Notes on designing a minibinder against methylmalonyl-CoA epimerase

The target is methylmalonyl-CoA epimerase from Bacteria.

Target sequence: MPLTARNPNESENEQDASQSGDEKPVLIEIDHVAIAVNDLGEAIDSYRESFGAVVDHREVVDSDGVEEALLKVAESYVQLMAPTRDDSPVAKYLAKKGEGLHHIGYRVADCDEALERLKSLGHKVIDEHPRPGSRGTTVAFVHPKAIHGTLIELVQE

Starting binder sequence: SLLTEEEFAKLSPAEREAYMEEIMEAMYDLIEEAAKNGKLSSFEAAELYLMMEDLYSDFLRANQ

This is the structural model for those sequences.
């Protein structure tokens, strides 16, 4: 079986390397899974009791009207988000959908480059330029229509 | 522009879908402009987009 001589994946990889440079994957890791919760303290306690998860970082993001807690899972986080005020986007999410998955954060080496790649493919973005995120990261939201209905946050750091 | 309820009711299911796609695109553009002009935060815009995706999905299911 001459699969090694005619492996389509090998040909595609060679073509990608010659045209897109050496760093083929834009996504490095899953940075986090973001979960909307009604009460941050209760959710933290629930994850500790259920899974032994511990808070690695906790931060109020006042501009978004949320408080978040990051629970480390290997190289990724479970990000619990609770609203700090009634007009928070997370409060609106909770009122409509209840507690649950909100978005996925993907770690990228360069948020500006990742955004420009998406725009060049014709995808809509939410953030035209990266902005400051928690933990001193740089982040950008991608329009959910671009990624089959899932809200994606690009995370650089 | 927008159709009245009476005009929309006269459309076939395929015509309703095409109309709703045009409305969705127009709404995405308005949210994008509001975000660019600082009238919506990124997170607020993201939430509106999520709500619109849900509404459109519900429309598609009901329009079968």
């Amino acid at each position: 079986m001459p699969l090694t001589a005619r492996n389509p994946n090998e040909s595609e990889n060679e073509q990608d390397a010659s045209q897109s440079g050496d760093e083929k994957p834009v996504l490095i890791e899953i940075d986090h899974v973001a979960i909307a919760v009604n009460d941050l303290g209760e959710a933290i306690d629930s994850y500790r009791e259920s899974f032994g998860a511990v808070v690695d970082h906790r931060e109020v993001v006042d501009s978004d009207g949320v408080e978040e807690a990051l629970l480390k899972v290997a190289e990724s986080y479970v990000q619990l988000m609770a609203p700090t005020r009634d007009d928070s986007p997370v409060a609106k999410y909770l009122a409509k959908k209840g507690e649950g998955l909100h978005h996925i954060g993907y770690r990228v080496a360069d948020c500006d480059e990742a955004l420009e790649r998406l725009k060049s493919l014709g995808h809509k973005v939410i953030d035209e330029h990266p902005r400051p995120g928690s933990r001193g990261t740089t982040v950008a939201f991608v329009h959910p229509k671009a990624i089959h209905g899932t809200l994606i946050e690009l995370v650089q750091e | 522009s927008l159709l009245t309820e009476e005009e929309f009711a006269k459309l076939s299911p395929a015509e309703r879908e095409a109309y709703m796609e045009e409305i969705m695109e127009a709404m995405y553009d308005l949210i994008e402009e509001a975000a660019k002009n600082g009238k919506l935060s990124s997170f607020e815009a993201a939430e509106l987009y999520l709500m619109m995706e849900d509404l459109y999905s519900d429309f598609l299911r009901a329009n079968q």

Every structure, contact and effect on binding described here is computed, a plausible estimate from a prediction model and not a laboratory measurement.

Trial 1 makes two replacements in the binder's third helix, Glu47Asp and Leu50Phe. In the parent sequence, Glu47 lies against the target's Pro89 and Tyr93 and hydrogen-bonds to His102, while Leu50 rests on Pro144 and Leu151. The double variant ranks worse, so the parent sequence stands. The model settles on no reliable placement for it, so new contacts cannot be read. One possible reason is that aspartate has less hydrocarbon than glutamate to lay against Pro89 and Tyr93.

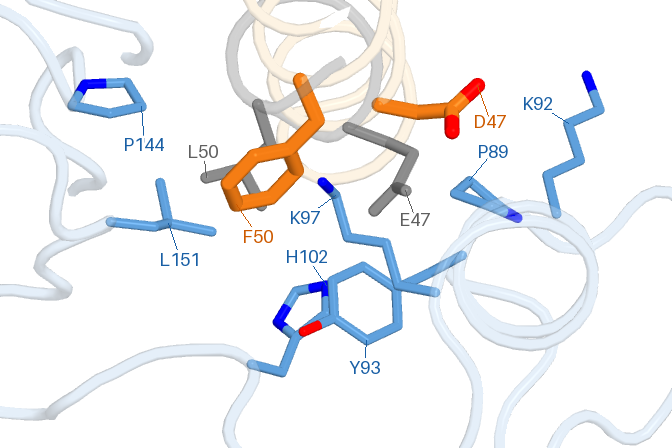
Close-up of Leu50Phe and Glu47Asp, old side chains gray, new ones orange and target residues blue, including Pro89, Tyr93, His102, Pro144 and Leu151. Each close-up shows one of several predicted models, with close polar atoms joined by dashes; some don't hold up in repeat predictions, and the text doesn't count them.

Trial 2 moves to the binder's second helix with Tyr28Phe and Lys36Leu. Tyr28 packs against the target's His143 and Lys145, and Lys36 sits beside the acidic Glu128. The variant comes out behind in the prediction and is dropped. Its pose is again too uncertain to show what Phe28 and Leu36 touch. Leucine cannot offer Glu128 an opposite charge, which may count against it, though the two changes are not separated.

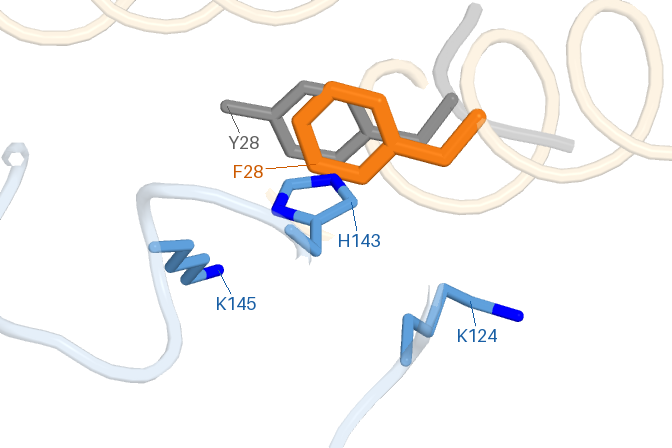
Close-up of Tyr28Phe with the target's Lys124, His143 and Lys145.

Trial 3 combines four replacements: Tyr28Leu in helix 2, and Ser42Asp, Glu44Leu and Leu50Trp in helix 3. Tyr28 and Leu50 have the contacts already described. Ser42 hydrogen-bonds to the target's Asp127 and Arg131 and packs on the latter, and Glu44 leans on Pro89. This set ranks worse than the parent sequence, which is kept. No dependable pose emerges, and four simultaneous changes cannot be untangled. A likely contributor is Asp42, which would bring a negative charge towards Asp127.

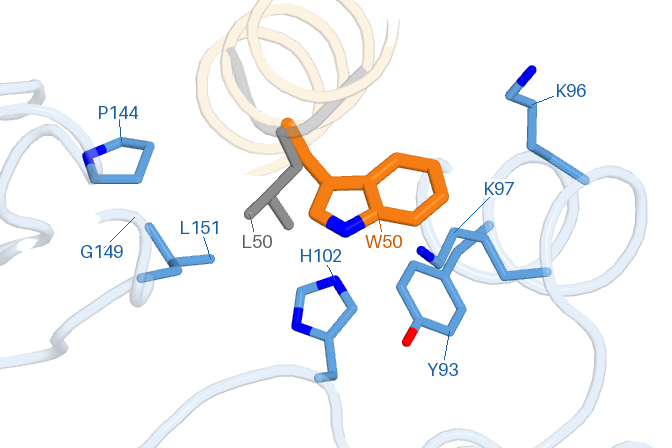
Close-up of Leu50Trp, laid onto the earlier design's pose, with the target's Tyr93, His102, Pro144 and Leu151 among the residues drawn.

Trial 4 pairs Glu47Asp with Asp54Glu, both in helix 3. Glu47 has its contacts with Pro89, Tyr93 and His102, and Asp54 forms a salt bridge with the target's Lys97. In the prediction the pair comes out behind, and the parent sequence is unchanged. The new contacts are unresolved. Both replacements keep their negative charge, so charge alone probably does not decide the matter; side-chain size may.

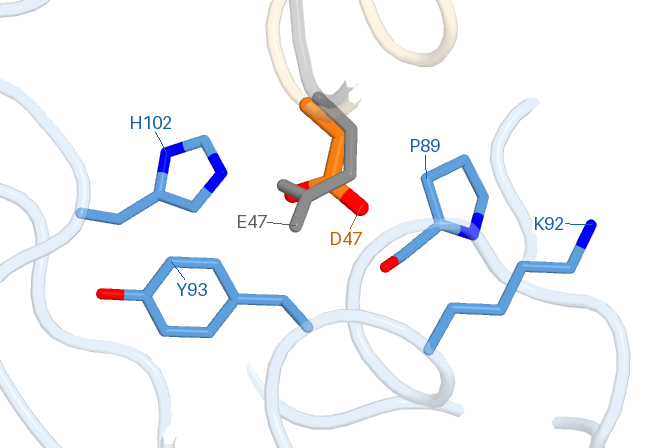
Close-up of Glu47Asp with the target's Pro89, Lys92, Tyr93 and His102.

Trial 5 tries Glu47Val together with Leu50Tyr. The residues replaced are the ones that touch Pro89, Tyr93 and His102 on one side, and Pro144 and Leu151 on the other. The result ranks worse, and neither change is carried forward. The model gives no trustworthy position for Val47 or Tyr50. Valine supplies hydrocarbon but has no side-chain group able to hydrogen-bond with His102, a plausible part of the loss.

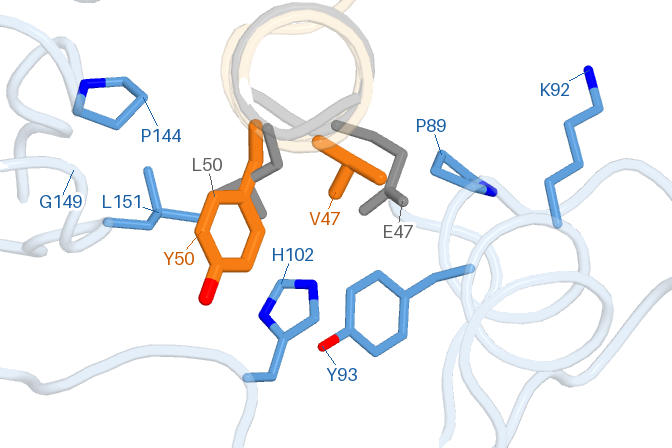
Close-up of Leu50Tyr and Glu47Val with the target's Pro89, Tyr93, His102, Pro144 and Leu151 among the residues drawn.

Trial 6 replaces Ser41, in the loop before helix 3, and Glu47: Ser41Thr and Glu47Thr. Ser41 makes only marginal contact with the target's Asp64, while Glu47 has the contacts given above. The variant ranks far better, and both threonines enter the parent sequence. Thr41 now packs on Ser63 and hydrogen-bonds to Asp64. Thr47 packs on Pro89, Val90, Tyr93 and His102, and keeps a hydrogen bond to His102. Elsewhere, Phe43 gains Val66, Leu48 gains Pro89 and Met51 gains Lys92, while Asp29, Glu32 and Lys36 lose their contacts with the 124–128 loop. Threonine carries both a methyl and a hydroxyl, which may suit this mixed surface, but the two changes share the credit.

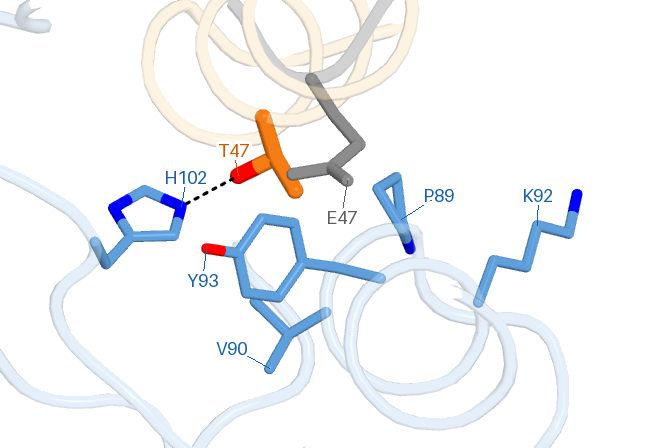
Close-up of Glu47Thr with the target's Pro89, Val90, Lys92, Tyr93 and His102.

Trial 7 makes four replacements in helix 3: Ala46Met, Thr47Leu, Leu50Trp and Met51Trp. Ala46 touches the target's Phe141 and Leu151; Thr47 has the contacts just listed; Leu50 now touches Tyr93, His102 and Leu151; and Met51 packs on Lys92, Tyr93 and Lys96. The set comes out far behind in the prediction, leaving the parent sequence as it was. No clear pose is available. Three of the four new side chains are much bulkier than the old ones, and the surface probably lacks room for them all.

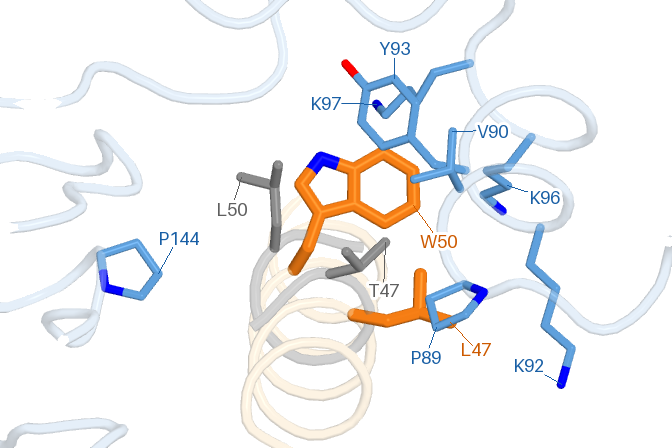
Close-up of Leu50Trp and Thr47Leu with the target's Pro89, Val90, Tyr93, Lys96 and Pro144 among the residues drawn.

Trial 8 introduces Ala35Lys in helix 2 and Leu55Glu in helix 3. Ala35 has no lasting contact with the target, and Leu55 packs on Lys96. This variant ranks better, and both replacements join the parent sequence. The side chain of Lys35 hydrogen-bonds to the backbone of Ile126, Glu55 adds a salt bridge to its packing on Lys96, and Glu53 picks up His143. Opposite charge is the likely advantage of glutamate over leucine beside Lys96, though the trial does not separate the two positions.

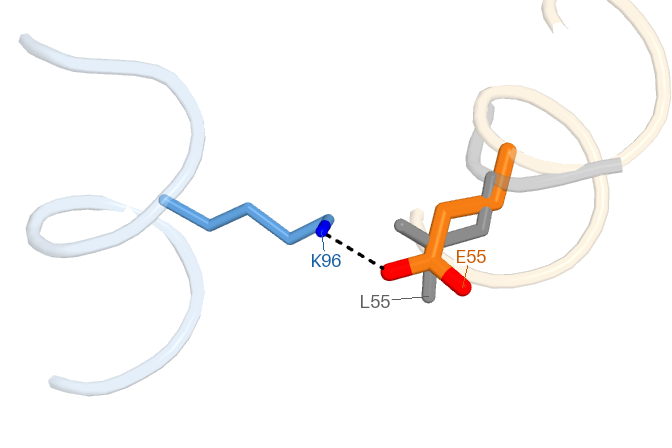
Close-up of Leu55Glu with the target's Lys96.

Trial 9 tests Phe43Tyr with Leu48Ala. Phe43 is surrounded by the target's Asp64, Val66, Met81, Val90, His102 and Phe141, and Leu48 packs on Pro89. The pair comes out far behind, and the parent sequence remains. Tyr43 gives up Val66 and Val90 but reaches Pro89 and His103. Ala48 touches nothing steadily, Glu44 loses a salt bridge with Arg85, Thr47 loses Val90 and Thr41 loses Ser63; Lys35 gains packing on Ile126. Alanine is probably too small to cover Pro89 as leucine does.

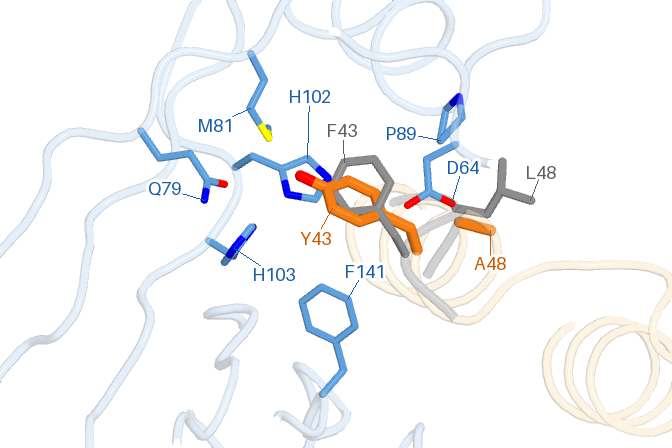
Close-up of Phe43Tyr and Leu48Ala with the target's Asp64, Met81, Pro89, His102, His103 and Phe141 among the residues drawn.

Trial 10 replaces two neighbors on helix 3, Tyr49Leu and Glu53Tyr. Tyr49 packs on the target's Ile126, His143 and Pro144, and Glu53 on His143, Pro144 and Lys145. Together they rank worse than the parent sequence, which is retained. Leu49 loses Pro144; Tyr53 loses His143 and gains Gly149. Yet Glu21 and Lys35 form new salt bridges, with Lys145 and Asp127, and Leu50 regains Pro144. The contacts do not explain the result.

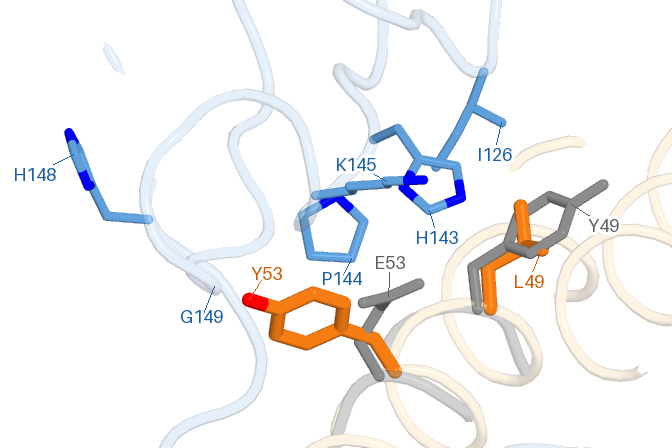
Close-up of Glu53Tyr and Tyr49Leu with the target's Ile126, His143, Pro144, Lys145 and Gly149 among the residues drawn.

Trial 11 makes Glu44Leu and Thr47Ile. Glu44 packs on the target's Asp64 and Pro89 and pairs with Arg85, and Thr47 combines packing on Pro89, Val90, Tyr93 and His102 with its hydrogen bond to His102. The double variant ranks far worse and is set aside. Its pose is not predicted with confidence. Both new side chains are purely nonpolar, so the salt bridge and the hydrogen bond would both be lost, a reasonable suspect for the drop.

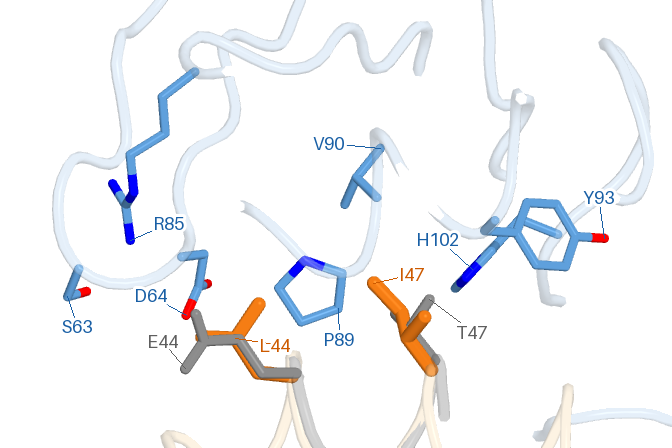
Close-up of Thr47Ile and Glu44Leu with the target's Asp64, Arg85, Pro89, Val90, Tyr93 and His102 among the residues drawn.

Trial 12 makes two charge-preserving replacements, Lys35Arg and Glu53Asp. Lys35 hydrogen-bonds to the backbone of the target's Ile126; Glu53 packs on His143, Pro144 and Lys145. In the prediction the variant comes out behind, so lysine and glutamate stay. Arg35 only grazes Ile126, without the hydrogen bond, and Asp53 has slight contact with Pro144, Lys145 and Gly149. The shorter reach of aspartate is one likely factor.

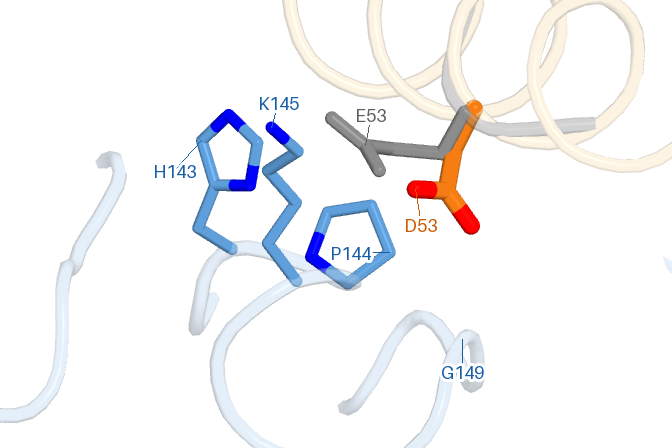
Close-up of Glu53Asp with the target's His143, Pro144, Lys145 and Gly149.

Trial 13 returns to Phe43Tyr, this time with Met51Pro. Phe43 has its largely nonpolar surroundings, and Met51 packs on the target's Lys92, Tyr93 and Lys96. The combination ranks far worse, and the parent sequence holds. Tyr43 keeps most of its neighbors but loses His102, and Pro51 touches only Tyr93. Glu25 gains a salt bridge with Lys124, while Asp54 no longer packs on Lys97. Proline fits poorly within a helix, which may well contribute.

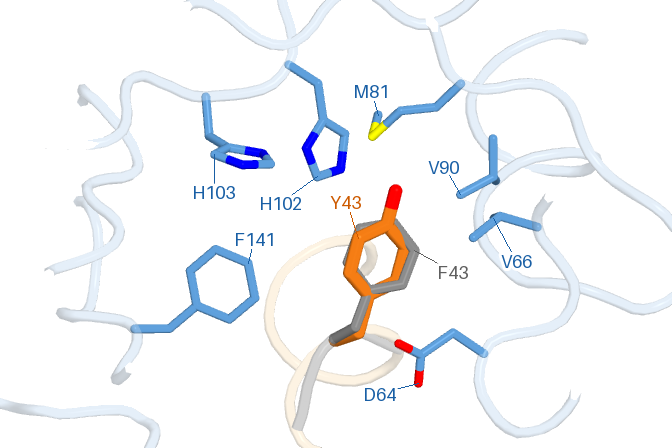
Close-up of Phe43Tyr with the target's Asp64, Val66, Met81, Val90, His102 and Phe141 among the residues drawn.

Trial 14 combines Ala46Trp and Tyr49Ser. Ala46 packs on the target's Phe141 and Leu151, and Tyr49 on Ile126, His143 and Pro144. The variant comes out far behind, and neither residue is adopted. Trp46 actually gains many contacts, including His102, His103, Ile126 and Ile152, plus a hydrogen bond to the backbone of Val142. Ser49 hydrogen-bonds to His143 but loses Ile126. Meanwhile Thr41 loses both Ser63 and Asp64, Lys35 loses its hydrogen bond to Ile126, and Glu32 again sits near Glu128. The large tryptophan may displace the rest of the binder.

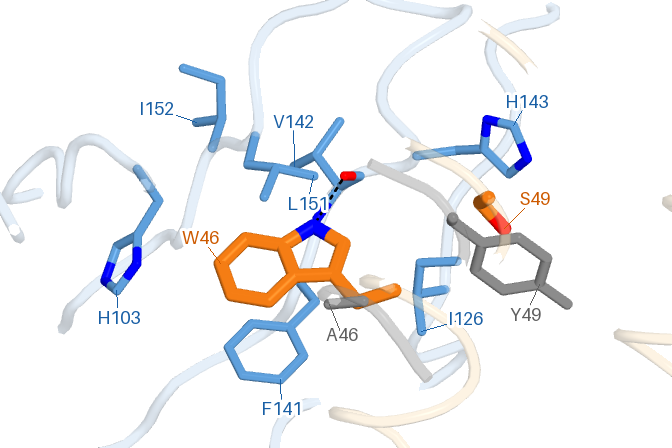
Close-up of Ala46Trp and Tyr49Ser with the target's His103, Ile126, Phe141, Val142, His143 and Leu151 among the residues drawn.

Trial 15 makes Leu48Thr and Glu53Asp. Leu48 covers the target's Pro89, and Glu53 packs on His143, Pro144 and Lys145. The pair ranks worse than the parent sequence, which is kept. Thr48 has no steady contact, and Asp53 again makes only slight ones. Phe43 gains Pro89, but Glu44 loses Arg85 and Thr47 loses Val90. Threonine, smaller and more polar than leucine, is probably a weaker partner for Pro89.

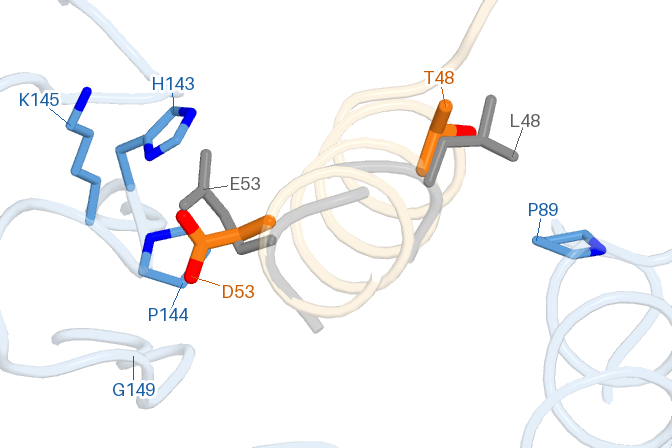
Close-up of Glu53Asp and Leu48Thr with the target's Pro89, His143, Pro144, Lys145 and Gly149.

Trial 16 makes four replacements: Glu32Gln in helix 2, and Tyr49Leu, Met51Ile and Glu53Tyr in helix 3. Glu32 has no steady contact; Tyr49 touches the target's Ile126, His143 and Pro144; Met51 touches Lys92, Tyr93 and Lys96; and Glu53 touches His143, Pro144 and Lys145. The variant ranks better, and all four enter the parent sequence. Gln32 packs on Ile126 and hydrogen-bonds to its backbone. Leu49 keeps Ile126 and His143, Ile51 keeps all three of its neighbors, and Tyr53 adds Gly149. Glu25 pairs with Lys124, Lys35 with Asp127, and Tyr28 hydrogen-bonds to the backbone of Val125. Leu49 and Tyr53 alone came out behind in trial 10, so Gln32 and Ile51, singly or jointly, appear to make the difference. A neutral glutamine may suit a loop carrying Asp127 and Glu128 better than an acid does.

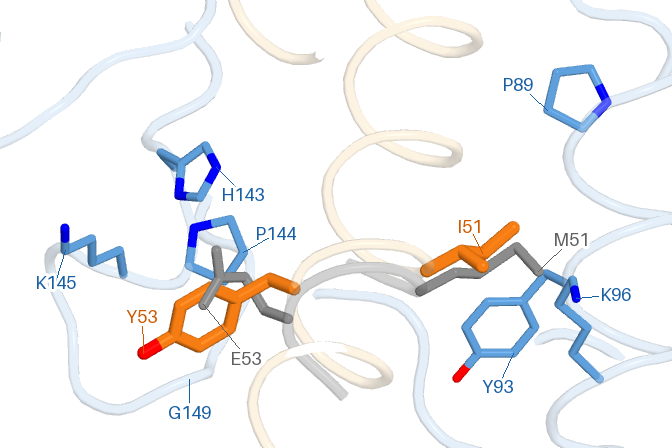
Close-up of Glu53Tyr and Met51Ile with the target's Pro89, Tyr93, Lys96, His143, Pro144, Lys145 and Gly149.

Trial 17 makes Glu21Asp in helix 2 and Leu60Ala in helix 3. Neither original residue has a steady contact with the target. The variant comes out far behind, and the parent sequence is kept. Asp21 and Ala60 touch nothing steadily either, but Phe43 gains Pro89, Glu44 loses Arg85, Thr47 loses Val90 and Leu48 loses Pro89. The contacts show a shift without explaining its cause.

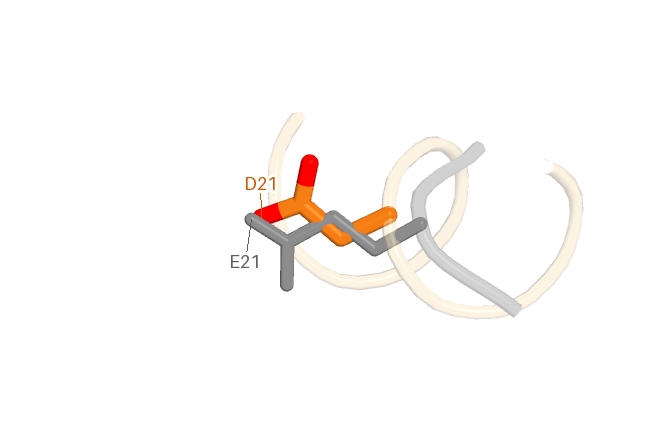
Close-up of Glu21Asp, with no target residue close enough to be drawn.

The best design overall is the one from trial 16, predicted to be far better than the start and carrying eight replacements.

Final binder sequence: SLLTEEEFAKLSPAEREAYMEEIMEAMYDLIQEAKKNGKLTSFEAATLLLIMYDEYSDFLRANQ

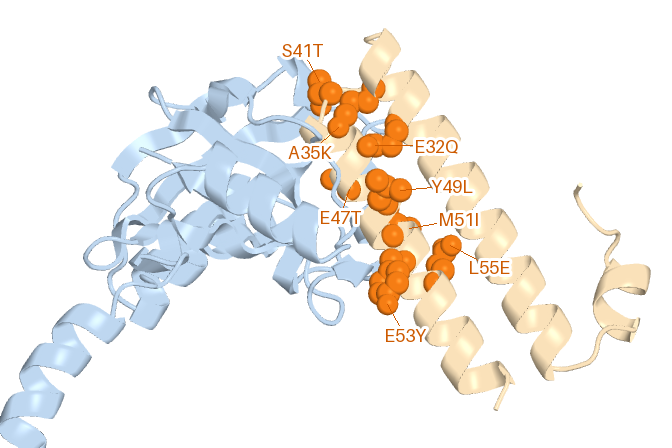
The whole final complex, target pale blue and binder pale orange, with the side chains that differ from the start as orange spheres.

What this target wants, according to the predictions, is a third helix with a nonpolar core and a polar, charged rim. At position 43 they favor phenylalanine, among Val66, Met81, Val90 and Phe141; tyrosine falls far behind twice, each time with a partner change. Position 47 favors threonine, which combines packing with a hydrogen bond to His102. Aspartate, valine, leucine and isoleucine all fall behind there, always in company. Leucine is favored at 50 over phenylalanine, tyrosine and tryptophan, and at 48 over alanine and threonine, while 46 favors small alanine over methionine or tryptophan. Position 51 accepts isoleucine; tryptophan and proline belong to losing sets.

Around this core, the predictions favor charges that match the target: Glu44 for Arg85, Asp54 for Lys97, Glu55 for Lys96 and Glu25 for Lys124. Ser42 serves Asp127 and Arg131, and Thr41 serves Asp64. On helix 2, Lys35 and Gln32 suit the loop around Ile126 and Asp127, and Tyr28 is best left alone. Leu49 and Tyr53 are favored only alongside Gln32 and Ile51, and Asp53 falls behind in both its trials.

Things to avoid are extra bulk in the middle of helix 3, nonpolar side chains where a charge or hydrogen bond is in use, and counting contacts as proof of progress, since Trp46 gains many in a variant that ranks far worse. Three losing variants, in trials 9, 15 and 17, share the loss of Leu48 or its replacement from Pro89, of Glu44 from Arg85 and of Thr47 from Val90, so that cluster is worth protecting. Even residues away from the interface, such as Glu21 and Leu60, deserve caution.